# Side-chain replacements in a minibinder against a cysteine-rich CPCC domain protein

The binding site on this cysteine-rich CPCC domain-containing protein from Actinomycetes poses a mixed chemical problem. Aromatic and aliphatic side chains lie among acidic groups, arginines and loop backbone, so a binder must cover nonpolar surface while satisfying polar groups nearby. All structures here were modeled, and every effect on binding is a prediction drawn from them, not a measurement.

Target sequence: MSIYPCPCCGRLVHESPPGSYRICPVCGWEDDLVQLRWPGIRGANRCSLIEAQWLYRESGVADPKFIPKVRFPNESWPLEVGFRVIIPDFDDFEPDGLMEMEWPEDGTRLYWWRPSFWRRSRGGVDSEA

Starting 63-residue binder: MDKEAIELAKKLQKLKKKLGKKAREYAIVFKSFIRQYKKDPDSEEFKEWAKQLIAQAEKKLKQ

Each variant was built from, and compared with, the best design so far, called the incumbent.

## S32Y, F33M and E45Y

In the binder's second helix, Ser32 hydrogen-bonded to target Asp32 and, through a backbone bond, Tyr21, and touched Val34. Binder Phe33 met target Ile41, while Glu45, in the third helix, paired with target Arg42. The variant's predicted hold on the target was far weaker. No reliable pose emerged. Tyrosine may have crowded the serine's site, but the effects were not separable.

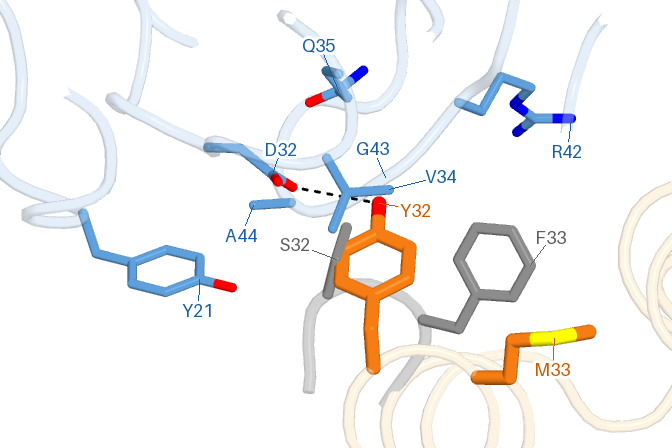
S32Y and F33M near target Tyr21, Asp32 and Val34, with old side chains gray, new ones orange and target residues blue. In every panel, a dashed line is a polar contact in that particular model; the text follows the consensus of the predictions, so the two can differ.

## S32K and Q36H

Binder Ser32 was replaced along with Gln36, which lay against target Arg42 and Gly43. The variant was predicted to be strongly affinity-reducing. Its placement was uncertain. Although lysine could in principle pair with target Asp32, it may have been too long for the space.

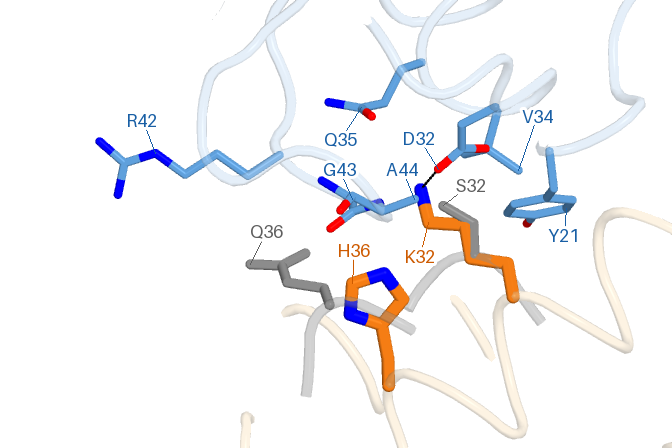
S32K and Q36H near target Asp32, Val34, Arg42 and Gly43.

## E25G

Binder Glu25, in the second helix, touched target Met99 and made a backbone hydrogen bond to Trp103. Under E25G, the predicted interface became neither stronger nor weaker, and the incumbent stayed. Glycine lost the Met99 contact but kept the hydrogen bond, suggesting that the side chain was dispensable.

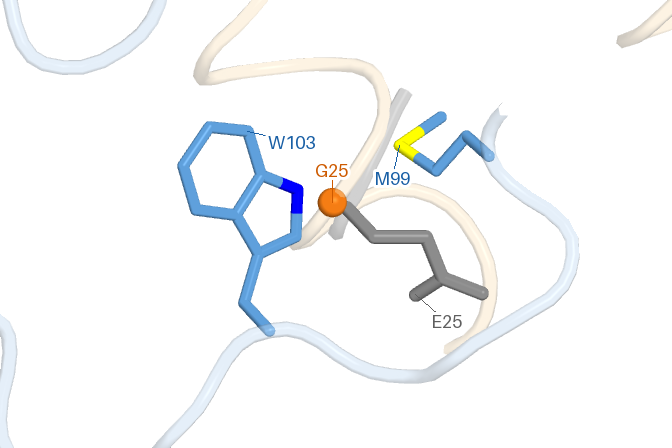
E25G beside target Met99 and Trp103.

## S32P and R35Y

This variant replaced binder Ser32 and Arg35, which formed a salt bridge with target Glu30 and touched Tyr21 and Ala44. Following these replacements, predicted binding was severely impaired. The complex could not be modeled reliably. Proline lacks serine's hydroxyl and can distort a helix, and tyrosine cannot form a salt bridge, so either could have been responsible.

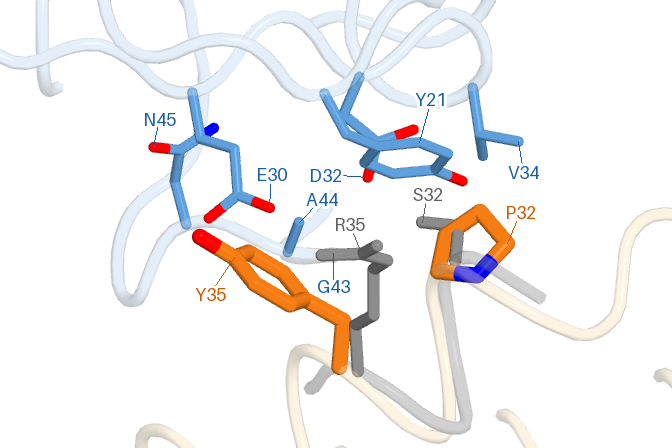
S32P and R35Y, overlaid on the earlier pose, near target Tyr21, Glu30 and Asp32.

## K39R and E45L

Binder Lys39, late in the second helix, paired with target Glu30 and hydrogen-bonded to Ala44 and Arg46; binder Glu45 paired with target Arg42. The variant's predicted hold was much weaker. No dependable pose was found. Arginine retained the charge in a bulkier form, while leucine removed an acid facing a basic loop.

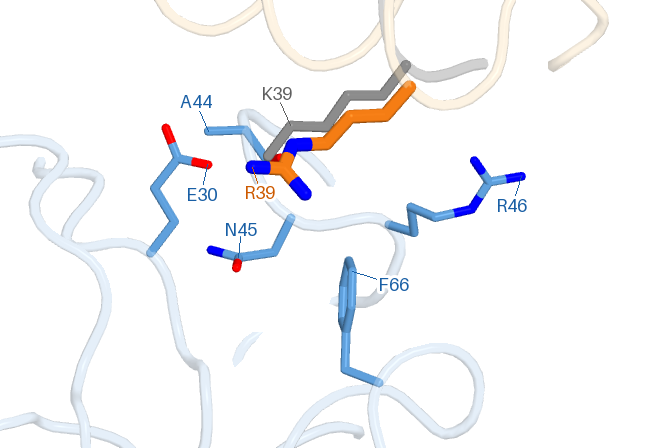
K39R, overlaid on the earlier pose, near target Glu30, Ala44 and Arg46.

## F33L and Q56E

Binder Phe33 contacted target Ile41, and Gln56, in the third helix, only grazed target Gly97 and Met99. The pair was classified as affinity-enhancing in the prediction and became the incumbent. Neither new residue touched the target consistently, and binder Trp49 lost contact with target Asp96. The contacts did not explain the gain.

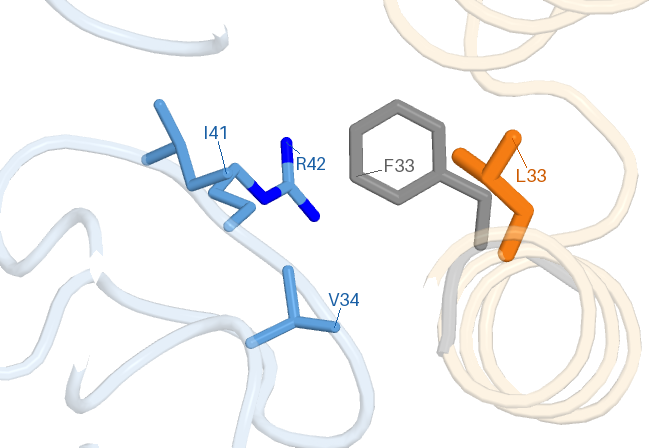
F33L near target Val34, Ile41 and Arg42.

## E7K, E25G and D40R

Binder Glu7, in the first helix, lay off the interface; Glu25 met target Met99 and Trp103; and Asp40, in the loop after the second helix, now only brushed target Arg42. The predicted interface became stronger, and all three replacements were carried forward. Binder Arg40 hydrogen-bonded to the target's Gly43 backbone and lay along Arg46, whereas Lys7 stayed clear and Gly25 kept its backbone bond. Arginine's longer reach plausibly helped, although it was not tested alone.

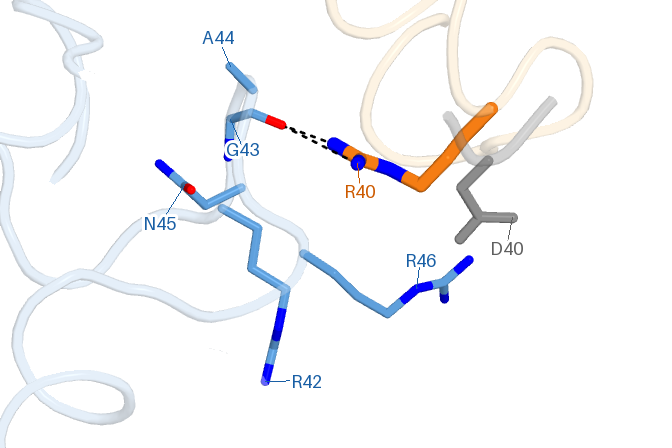
D40R beside target Arg42, Gly43 and Arg46.

## I28P

Binder Ile28, in the second helix, rested against target Trp103. Following I28P, the complex showed impaired predicted binding. Proline kept that contact and added target Leu33, but binder Lys39 lost contact with target Ala44. A small shift of the helix may have offset the added packing.

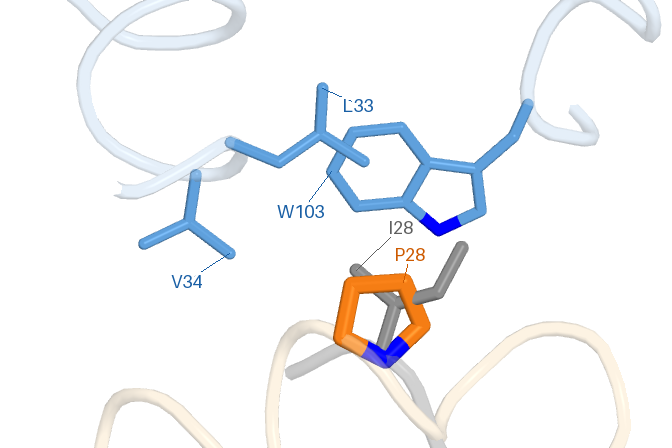
I28P beside target Leu33 and Trp103.

## I28V, K31R and K39L

Binder Ile28 touched target Trp103, binder Lys31 touched target Tyr21, and binder Lys39 engaged target Glu30 and Ala44. The variant's predicted hold was far weaker. Its binding geometry was unresolved. Leucine could not maintain the Glu30 salt bridge, a plausible but unisolated cause.

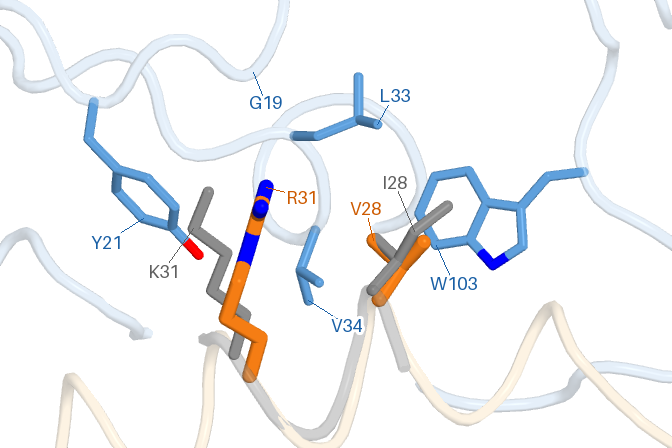
I28V and K31R near target Tyr21, Leu33 and Trp103.

## I28P, V29I and D42N

Binder Ile28 met target Trp103, and neighboring Val29 met target Val34, Trp38, Met99 and Trp103. The binder's loop residue Asp42 had no lasting partner. The combination was predicted to reduce affinity. Binder Pro28 again reached target Leu33, Ile29 lost the Trp103 contact, and Asn42 remained unengaged. The additions thus failed to rescue the proline.

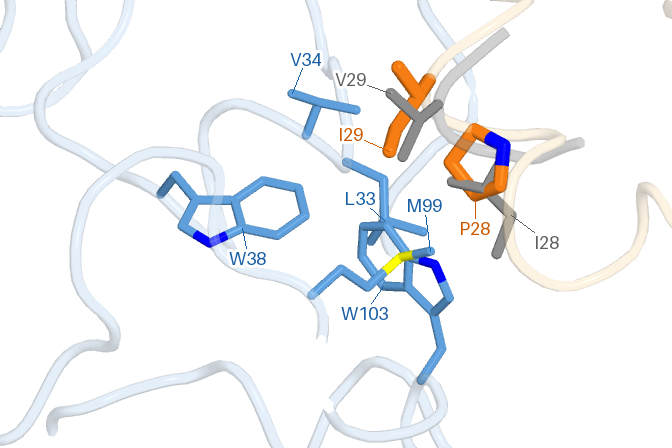
V29I and I28P near target Leu33, Val34, Trp38, Met99 and Trp103.

## I28M, R35K and R40Y

Binder Ile28 contacted target Trp103, binder Arg35 engaged target Tyr21 and Glu30, and binder Arg40 met target Gly43 and Arg46. The predicted interface became much weaker. Methionine retained Trp103 and lysine retained the salt bridge, but tyrosine lost the Gly43 hydrogen bond. Binder Ser32 also lost its bond to target Tyr21, so disrupted hydrogen bonding may have contributed.

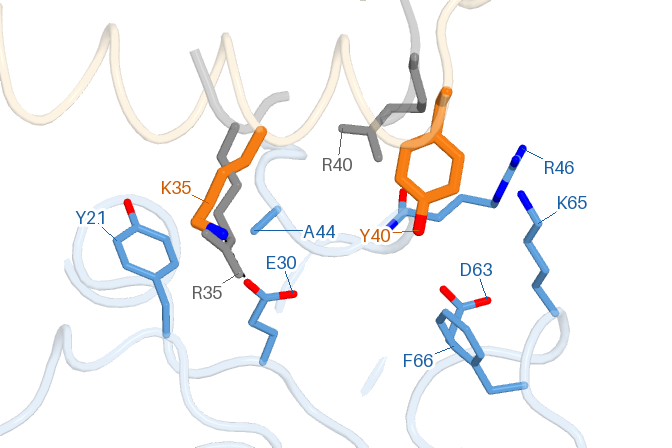
R35K and R40Y near target Tyr21, Glu30, Ala44 and Arg46.

## R24F, S32K and W49M

Binder Arg24 hydrogen-bonded to the target's Pro104 backbone, and Ser32 to target Tyr21 and Asp32. Binder Trp49, in the third helix, covered target Val34, Trp38 and Ile41. Predicted binding was greatly impaired. As with every Ser32 replacement so far, no credible pose resulted, which suggested a need for a small polar residue there.

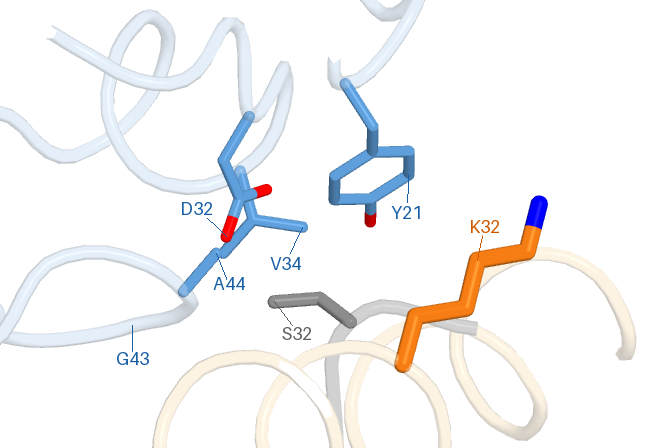
S32K, overlaid on the earlier pose, near target Tyr21, Asp32 and Val34.

## I28P and W49D

Binder Ile28 lay against target Trp103, and binder Trp49 against target Val34, Trp38 and Ile41. The variant's predicted hold was stronger, and it became the incumbent. Proline again added target Leu33. Binder Asp49 and Glu48 formed salt bridges with target Arg42, while binder Glu45 switched its bridge to target Arg46. Binder Arg40 gained a bond to the target's Ala44 backbone.

Because I28P alone had been unfavorable, the comparison credited W49D, at least alongside proline. Complementing the target's arginines apparently outweighed the lost nonpolar contacts.

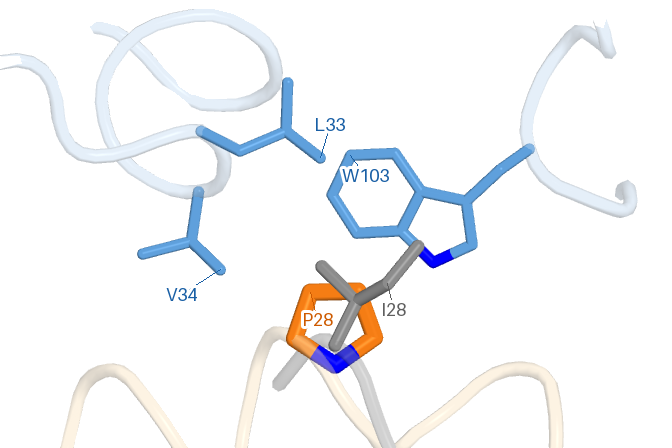
I28P near target Leu33, Val34 and Trp103.

## P28I, R40Y and D49W

Binder Pro28 touched target Leu33 and Trp103, binder Arg40 bonded to the target's Gly43 and Ala44 backbone, and binder Asp49 paired with target Arg42. The variant was classified as affinity-reducing in the prediction. Isoleucine lost Leu33, and tyrosine bonded to the target's Arg46 backbone instead. Tryptophan regained its nonpolar contacts, but binder Glu45 returned to target Arg42 and Glu48 lost its bridge. Undoing that charge network probably contributed.

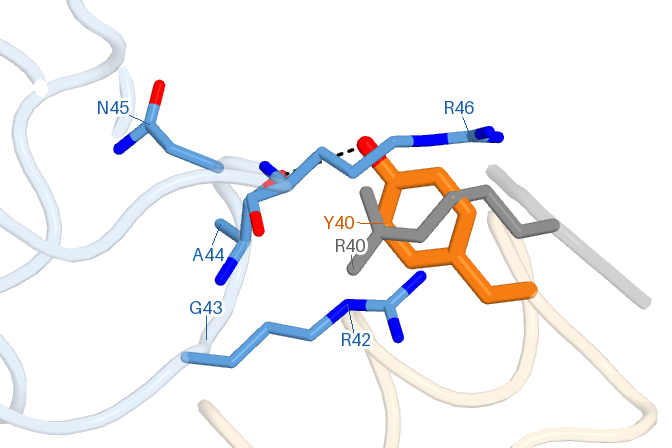
R40Y beside target Gly43, Ala44 and Arg46.

## A27V

Binder Ala27, in the second helix, had no persistent contact with the target. Under A27V, the predicted interface became stronger, and the replacement was retained. Valine did not engage the target either, leaving the gain unexplained by contacts; better packing within the binder was one possibility.

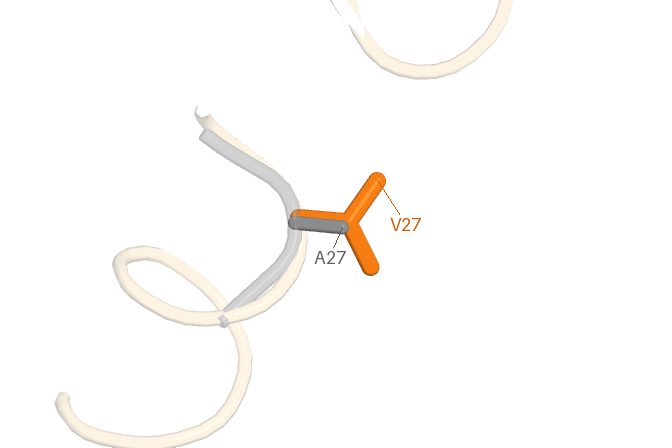
A27V, with no target residue near enough to be drawn.

## E45I

Binder Glu45 lay against target Arg42 and paired with Arg46. Following E45I, predicted binding was sharply impaired. Isoleucine still touched Arg42 but could not bridge to Arg46, and binder Glu48 lost its bridge to target Arg42. This single replacement suggested that the acid supported the wider network, consistent with the earlier variants carrying tyrosine or leucine here.

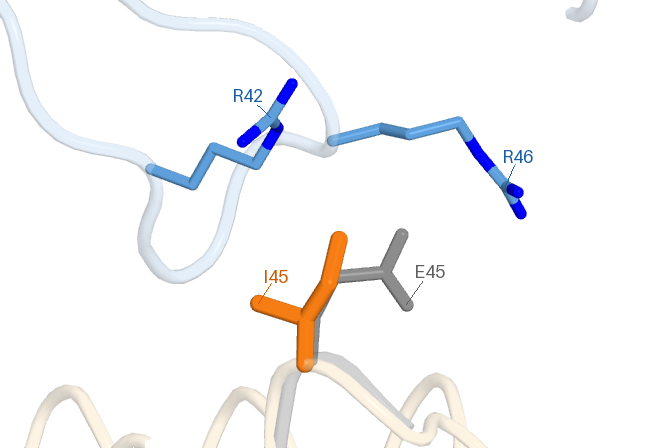
E45I beside target Arg42 and Arg46.

## K31R and Q36T

Binder Lys31 now only skimmed target Tyr21, and binder Gln36 rested on target Gly43. The variant's predicted hold was far weaker. Arginine met Tyr21 more fully and threonine hydrogen-bonded to the Gly43 backbone, yet binder Glu45 lost its bridge to target Arg46. That loss may have outweighed the local gains.

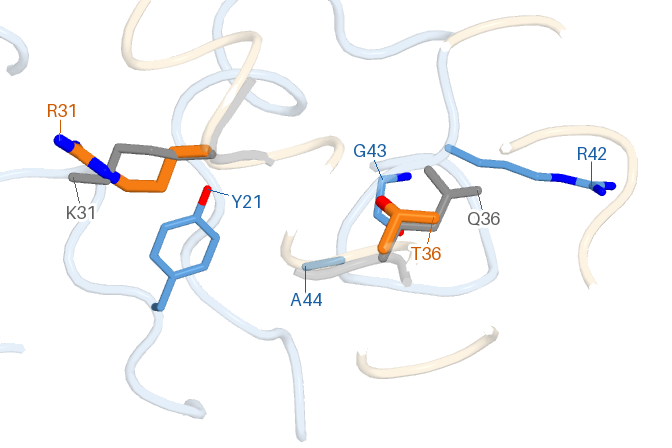
Q36T and K31R near target Tyr21 and Gly43.

## K38E and F46T

Neither binder Lys38, in the second helix, nor Phe46, in the third, regularly contacted the target. The pair was predicted to be strongly affinity-reducing. Both new residues also stayed clear, but binder Glu48 lost its bridge to target Arg42. Removing the aromatic ring may have loosened the binder's helices, although the charge reversal could also have mattered.

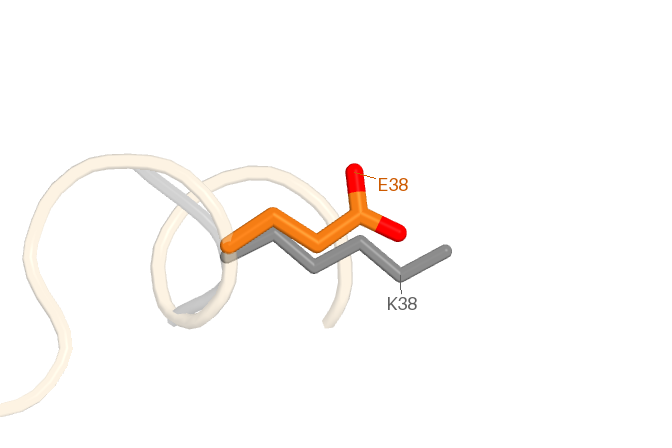
K38E, with no target residue near enough to be drawn.

## The best design and what the target favors

The best design carried E7K, E25G, A27V, I28P, F33L, D40R, W49D and Q56E. Its interface was modeled with confidence, and its predicted binding far exceeded that of the starting design.

Final sequence: MDKEAIKLAKKLQKLKKKLGKKARGYVPVFKSLIRQYKKRPDSEEFKEDAKQLIAEAEKKLKQ

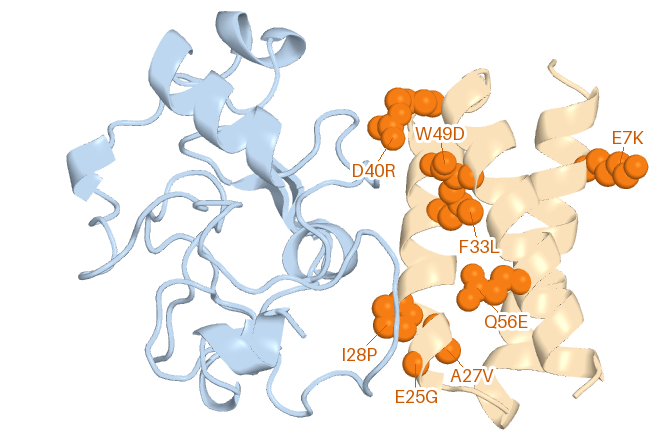
The final complex, with the target pale blue, the binder pale orange and side chains that differ from the start as orange spheres.

The predictions favored a second helix with small, polar Ser32 against target Tyr21, Asp32 and Val34, and basic Arg35 and Lys39 facing target Glu30. Binder Tyr26, Pro28 and Val29 covered the target's nonpolar Met99, Leu33, Trp103 and Trp38, although proline succeeded only alongside W49D. Binder position 25 needed no side chain for its bond to target Trp103.

At the target's arginine-bearing loop, the predictions favored acids at binder positions 45, 48 and 49 to pair with target Arg42 and Arg46. They also favored keeping binder Gln36 and a long hydrogen-bond donor, Arg40, against that loop's backbone.

They disfavored removing the acid at binder position 45, the clearest isolated loss. Variants replacing binder Ser32, Lys31, Arg35, Gln36 or Lys39 also fared badly, though always with other replacements present. Positions away from the interface warranted care too, since changes there shifted predicted binding in both directions.